Nanobody substitutions against a DUF2508 domain-containing protein

The target was the DUF2508 domain-containing protein from Lottiidibacillus patelloidae.

Target sequence: MWLFFRRNKLKKQYDNQLIETVSEIKKEYYQKKRILEQSIEPSQSILMEYKILEAKYFFYIKQLKVRKIRTEKLL

Starting nanobody, numbered sequentially along the chain: QVQLQESGGGLVQAGGSLRLSCATSTHLDYFQLMAWFRQAPGKEREFVAVLNNIDDRTDYANSVKNRFTISRDNAKNTVYLQMNSLKPEDTAVYYCAASKSLLFLRRPSGYDNWGQGTQVTVSS

Predicted starting complex, target first:
Amino acid sequence: MWLFFRRNKLKKQYDNQLIETVSEIKKEYYQKKRILEQSIEPSQSILMEYKILEAKYFFYIKQLKVRKIRTEKLL
Amino acid sequence: QVQLQESGGGLVQAGGSLRLSCATSTHLDYFQLMAWFRQAPGKEREFVAVLNNIDDRTDYANSVKNRFTISRDNAKNTVYLQMNSLKPEDTAVYYCAASKSLLFLRRPSGYDNWGQGTQVTVSS
Repeated sequence: MWLFFRRNKLKKQYDNQLIETVSEIKKEYYQKKRILEQSIEPSQSILMEYKILEAKYFFYIKQLKVRKIRTEKLL
Repeated sequence: QVQLQESGGGLVQAGGSLRLSCATSTHLDYFQLMAWFRQAPGKEREFVAVLNNIDDRTDYANSVKNRFTISRDNAKNTVYLQMNSLKPEDTAVYYCAASKSLLFLRRPSGYDNWGQGTQVTVSS
């Protein structure tokens, strides 16, 4: 029972860290998306930074879904 | 590689309904966006509807809001456009589009995967 309780506490801490990380990435992602959509001719380096951030965001969203974490407050 | 195929177009009288289908050759979750665009003769391809596969939110052009509904069936790898209360102004070739990015979701330039189109003709 004690080992089961400790394992559940670590899982909860892990998921909470993941949720917070996704929230921060989402904020930066949509901020950059909005800026790029207003740009006439964004530089190739800015577009590459956006693509890296987008891949990171989608990777973390997939991790939430694999762990079956409720995403309605994040998305 | 990945193929999109539209179907369900045709001739319909004003006030009528049609349902368009877009079958994909892969699972729908491969794409982040599935959208419908349309092109009337002599006009630019214009946004109709989009489904965001990440959060299941939808958005519509103002001209079709409350008349058209985009939806999906993951088991059939198919996206639908239900078109109600059709008007002659809705006459166009309708295109299914898909993207792995959320950038420019209301613009044709945001999509790199397109179907061949299906004709919808609405008679008065």

All structures and binding effects described here came from computation, not from measurement.

Trial 1 made L33A/D55E in the binder. L33 in CDR1 had no steady target contact, and D55 in CDR2 only grazed target L75. The pair was predicted to strengthen binding and became the running best. A33 stayed off the interface, while E55 hydrogen-bonded to target Y30 and Y57 and packed against Y30. The backbone of binder N53 and I54 also gained hydrogen bonds to target K65. Glutamate's extra reach may have helped, but the two substitutions were not separated.

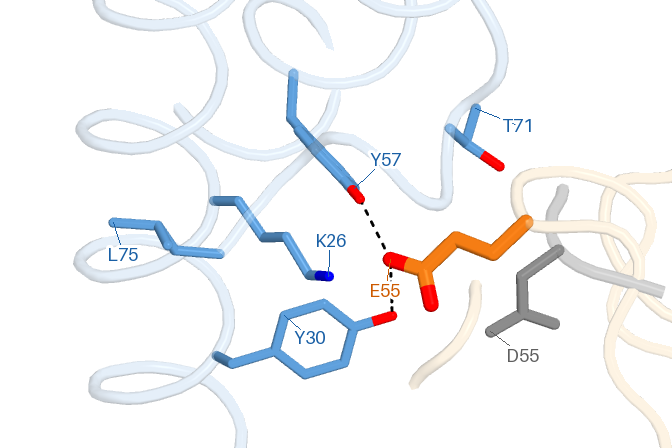
Binder D55E near target Y30, Y57 and L75, with the old side chain gray, the new one orange and target residues blue. Dashes in these pictures mark polar contacts in a single prediction; the text follows the consensus of the predictions, so the two can differ.

Trial 2 tried E55Y, replacing the glutamate bonded to target Y30 and Y57. Computed binding went down. Y55 kept those bonds and reached target L75, but binder N53 lost its bond to target K65, and binder I54 left target I61. Fitting the larger ring may have displaced the rest of CDR2.

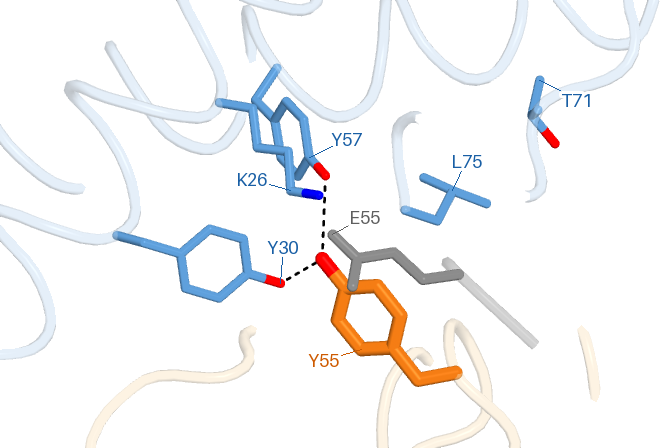
Binder E55Y with target Y30, Y57 and L75.

Trial 3 exchanged the same tyrosine-binding glutamate for a shorter, neutral residue with E55N. Predicted binding was about unchanged, so E55 stayed. N55 lost the bonds to both target tyrosines, while binder I54 picked up target L75 and binder L103 picked up target L36. Either that packing compensated, or the glutamate's bonds were worth little.

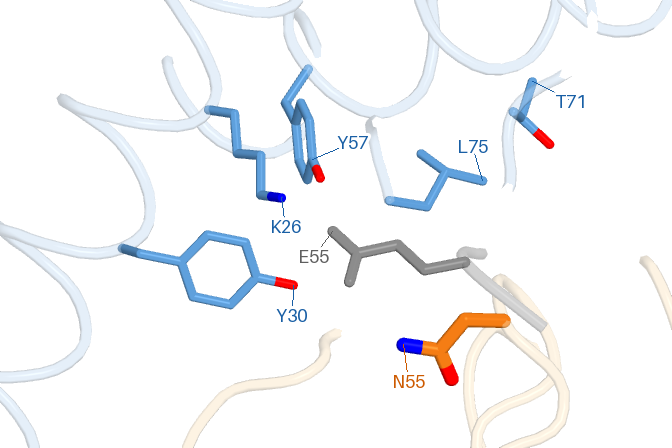
Binder E55N beside target Y30, Y57 and L75.

Trial 4 moved to CDR3 with S101N/L103R. Binder S101 had hydrogen-bonded to target E54, and binder L103 had packed against target E37 and Y50. The pair was predicted to weaken binding greatly. No reliable bound arrangement emerged, so neither substitution could be singled out. Arginine might seem suited to a site near glutamates, but here it replaced a nonpolar packing residue while the nearby serine also grew.

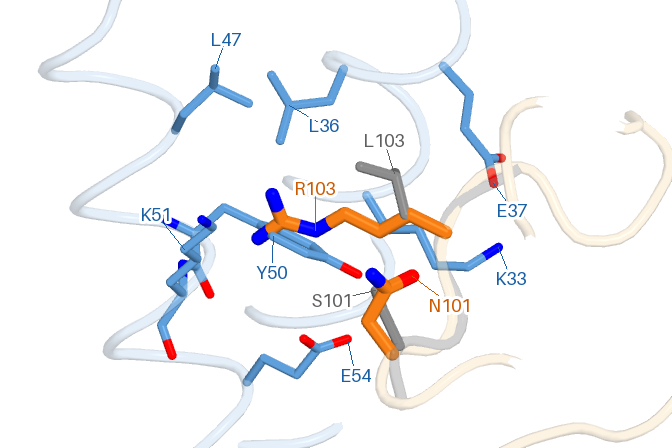
Binder S101N/L103R laid onto the earlier design's pose, with target E37, Y50, K51 and E54.

Trial 5 tested L102S. This CDR3 leucine had rested against target Y29 and F58, with its backbone hydrogen-bonded to target K33 and E54. Computed binding fell. S102 formed hydrogen bonds to target Y29, Y50 and E54, but the packing on F58 went, as did the bond from binder S101 to target E54. The new polar contacts apparently could not repay the loss of a hydrophobic side chain against aromatic rings.

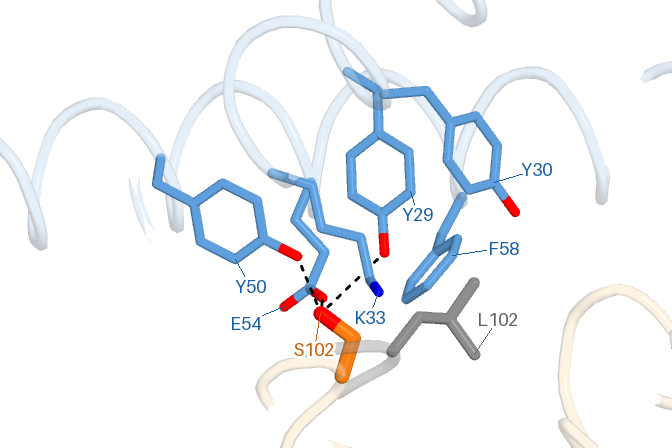
Binder L102S among target Y29, K33, Y50, E54 and F58.

Trial 6 combined L102W/F104G, changing that same leucine against target Y29 and F58 along with binder F104, which had packed on target L36 and E37 and bonded to E37 through its backbone. Computed binding dropped sharply. The complex could not be modelled with confidence. Tryptophan may have crowded its site, or glycine may have removed packing and loosened the loop.

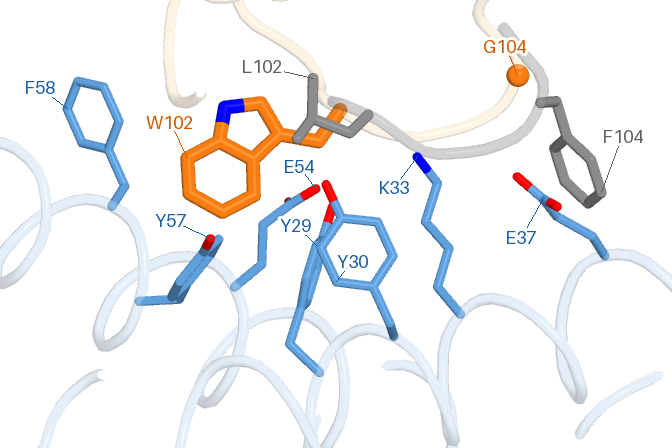
Binder L102W/F104G with target Y29, K33, E37 and F58.

Trial 7 introduced L103Y/F104Y where the binder's leucine had met target E37 and Y50 and its phenylalanine had met target L36 and E37. The prediction was for much weaker binding. Again there was no trustworthy pose to inspect. Extra bulk at 103 or a poorly accommodated hydroxyl at either position could have been responsible.

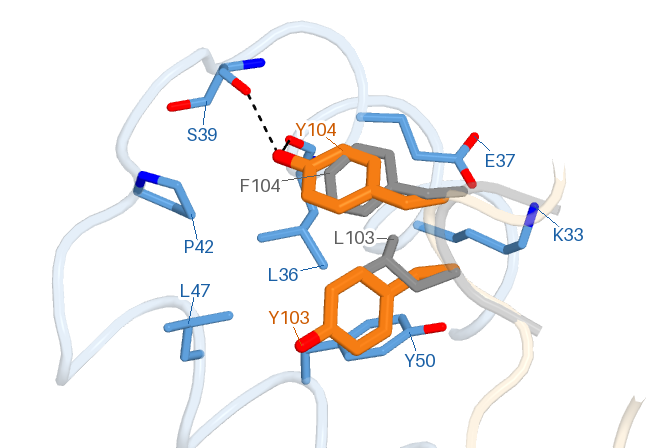
Binder L103Y/F104Y near target L36, E37, P42 and Y50.

Trial 8 made K100V at a CDR3 position that only brushed target E54 and F58. This was predicted to strengthen binding, and V100 joined the running best. The valine was just as peripheral, and the only added contact was binder E55 packing on target Y57. The contacts did not explain the gain, though a β-branched residue might have steadied the loop.

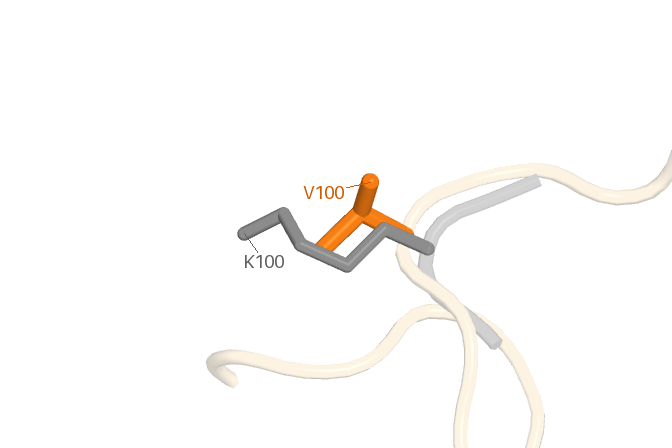
Binder K100V, with no target residue close enough to be drawn.

Trial 9 repeated E55Y with V100 in place, where the binder's glutamate both packed on and bonded to target Y30 and Y57. Computed binding went down steeply. Y55 kept the bond to Y30 and touched target L75, but lost Y57, and the CDR2 contacts with target I61 and K65 disappeared. As in trial 2, the ring seemed to come at its neighbors' expense.

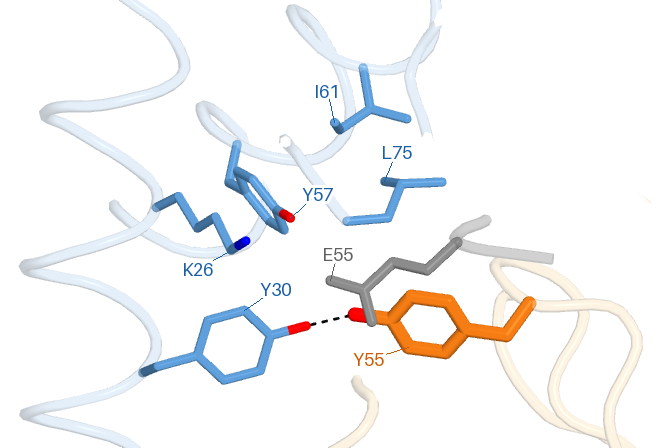
Binder E55Y alongside target Y30, Y57, I61 and L75.

Trial 10 applied R57M to a CDR2 arginine that had only glancing contact with target Y30 and L75. The substitution was predicted to weaken binding. M57 made no steady target contact and nothing else shifted, leaving the cause unclear. The arginine may have mattered through its charge or by supporting the loop.

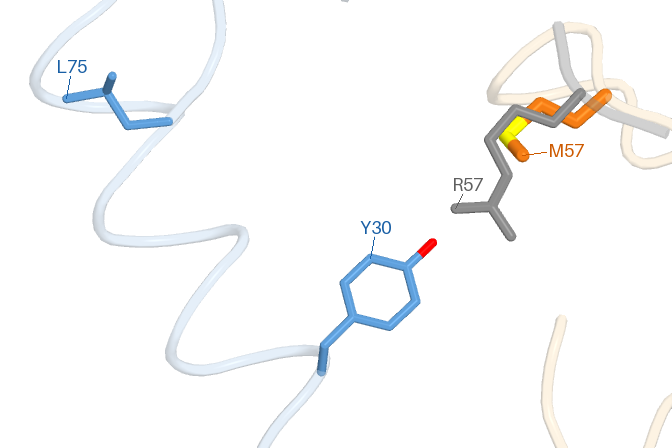
Binder R57M near target Y30 and L75.

Trial 11 tested I54F in CDR2. The isoleucine had packed against target F58, I61 and K62, with a backbone bond to target K65. Computed binding went up, and F54 was carried into the running best. The ring packed on target Y57, F58 and I61, while the bonds to K65 and from binder E55 to target Y57 were lost. In CDR3, S101 gained packing on target K51, F104 reached target P42, and R107 bonded to the backbone of target S39. A broad aromatic side chain probably suited this hydrophobic helix face and may have reseated the whole binder.

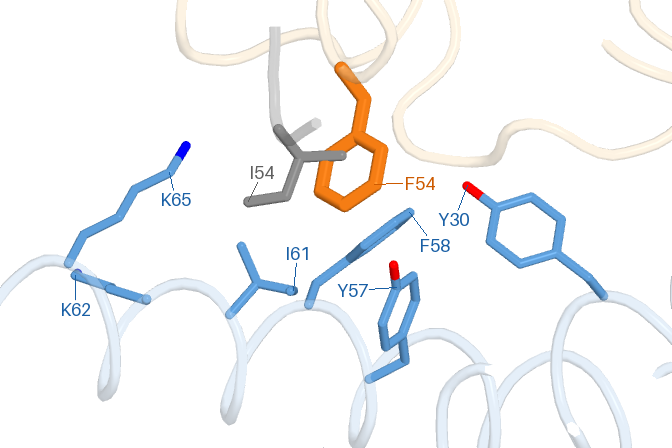
Binder I54F with target Y57, F58, I61, K62 and K65.

Trial 12 made S101W, replacing the binder serine that lay against target K51 and bonded to target E54. Binding was predicted to weaken markedly. W101 packed on both residues but lost the hydrogen bond, and binder E55 no longer packed on target Y30. This charged spot seemed to suit a small hydroxyl better than a large ring.

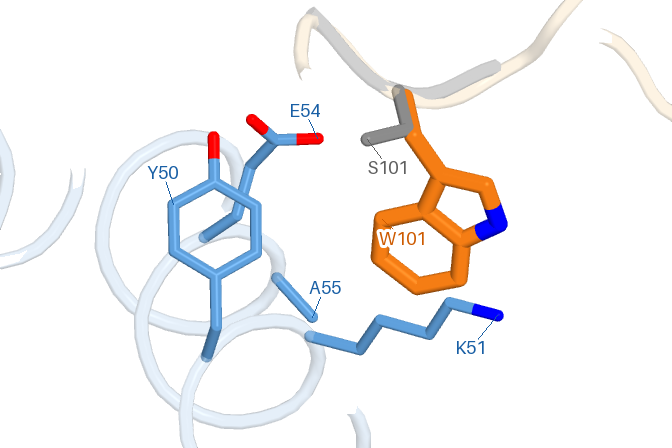
Binder S101W beside target Y50, K51 and E54.

Trial 13 put F54K at the binder position that packed on target Y57, F58 and I61. A large fall in computed binding followed. K54 kept only F58, and binder E55, S101 and R107 each lost contact as well. A flexible, charged side chain was probably a poor cover for this hydrophobic patch, consistent with the gain from phenylalanine.

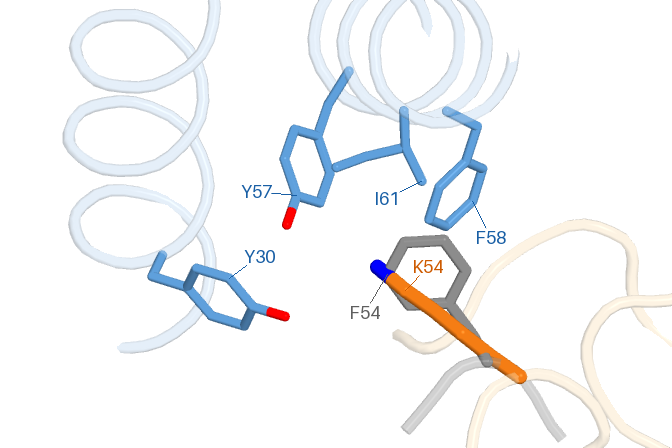
Binder F54K with target Y57, F58 and I61.

Trial 14 tried L105H at a CDR3 leucine that scarcely met target E37. It was predicted to weaken binding substantially. H105 gained a hydrogen bond to target K33, but binder F104 left target P42, and binder R107 lost its bonds to the backbone of target S39 and I40. The leucine may have helped shape CDR3 so that its neighbors could reach that target loop.

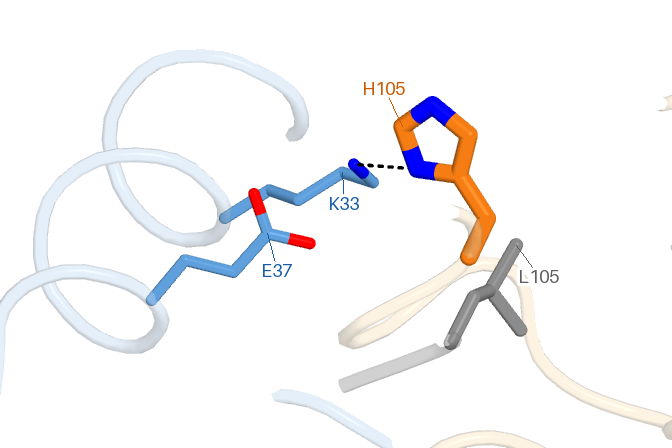
Binder L105H near target K33 and E37.

Trial 15 made V100I, enlarging the binder valine that sat at the fringe of target E54 and F58. Computed binding held about level, and V100 was retained. I100 was equally marginal to the interface, suggesting that either β-branched hydrophobic residue could serve.

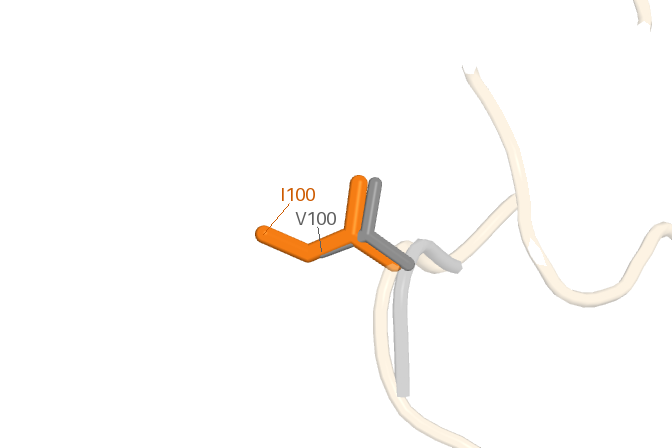
Binder V100I, with no target residue near enough to be shown.

Trial 16 paired F54I/S101T. Binder F54 had covered target Y57, F58 and I61, while binder S101 had contacted target K51 and E54. Together they sent computed binding far down. I54 lost Y57 and regained the backbone bond to target K65, and T101 kept the bond to E54 but lost K51. CDR3 also gave up contacts with target S39 and P42, and binder R57 came near the like charge of target K26. Undoing trial 11 probably contributed, so threonine's own effect remained unknown.

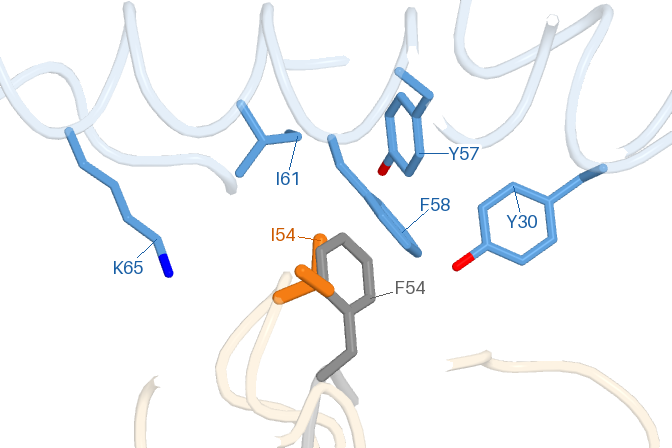
Binder F54I with target Y57, F58, I61 and K65.

Trial 17 used L103A to trim the binder leucine that packed on target L36, E37 and Y50. Weaker binding was predicted. A103 touched only Y50, and binder S101 lost its packing on target K51. Alanine was probably too short to fill the space between these helical residues.

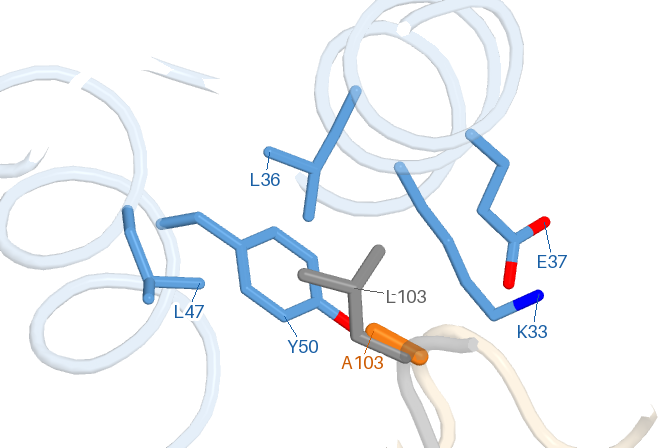
Binder L103A among target L36, E37 and Y50.

Trial 18 combined E55D/S101Y, replacing the binder glutamate bonded to target Y30 and the serine bonded to target E54. Computed binding decreased greatly. D55 had no steady contact, and Y101 packed on target K51 without bonding to E54. The ring at 101 echoed trial 12, but the shorter acid at 55 could also have contributed.

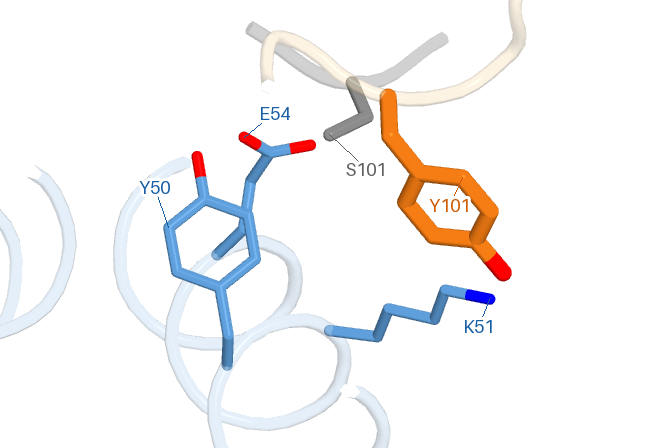
Binder S101Y with target Y50, K51 and E54.

The best design overall was the one from trial 11, carrying L33A/I54F/D55E/K100V. It had a confidently modelled interface and was predicted to bind far more strongly than the starting nanobody.

Final sequence: QVQLQESGGGLVQAGGSLRLSCATSTHLDYFQAMAWFRQAPGKEREFVAVLNNFEDRTDYANSVKNRFTISRDNAKNTVYLQMNSLKPEDTAVYYCAASVSLLFLRRPSGYDNWGQGTQVTVSS

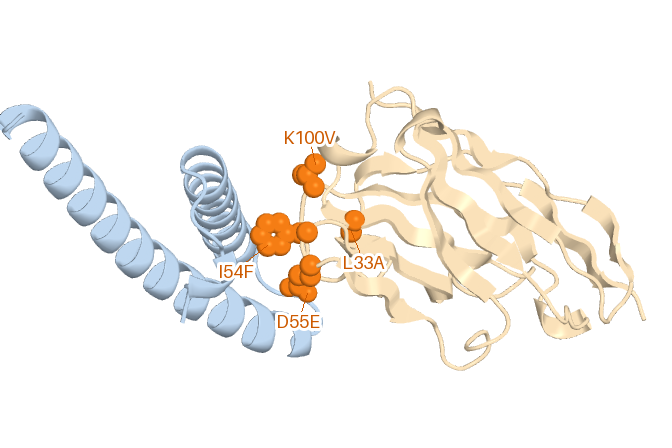
The whole final complex, with the target pale blue, the binder pale orange and side chains that differ from the start as orange spheres.

The predictions favored hydrophobic cover of the target's helical surface. At binder position 54, phenylalanine against target Y57, F58 and I61 outperformed isoleucine and lysine. In CDR3, leucine was preferred over smaller residues at 102, against target F58, and at 103, against target L36, E37 and Y50. Binder F104 extended that packing to target P42, though it was never changed alone. Binder Q32, also against target F58, went untested.

Around this packing, the predictions favored a small hydroxyl at binder 101 to bond with target E54, and glutamate or asparagine at 55 near target Y30. The backbone of binder 102 and 104 bonded to target K33, E54 and E37, and the unvaried R107 held the backbone of target E37, S39 and I40. At the margins, valine or isoleucine was preferred at binder 100, with R57 and L105 worth keeping despite their faint contacts. The predictions argued against large rings at 55 or 101, lysine at 54, and new hydrogen bonds gained at the cost of existing packing.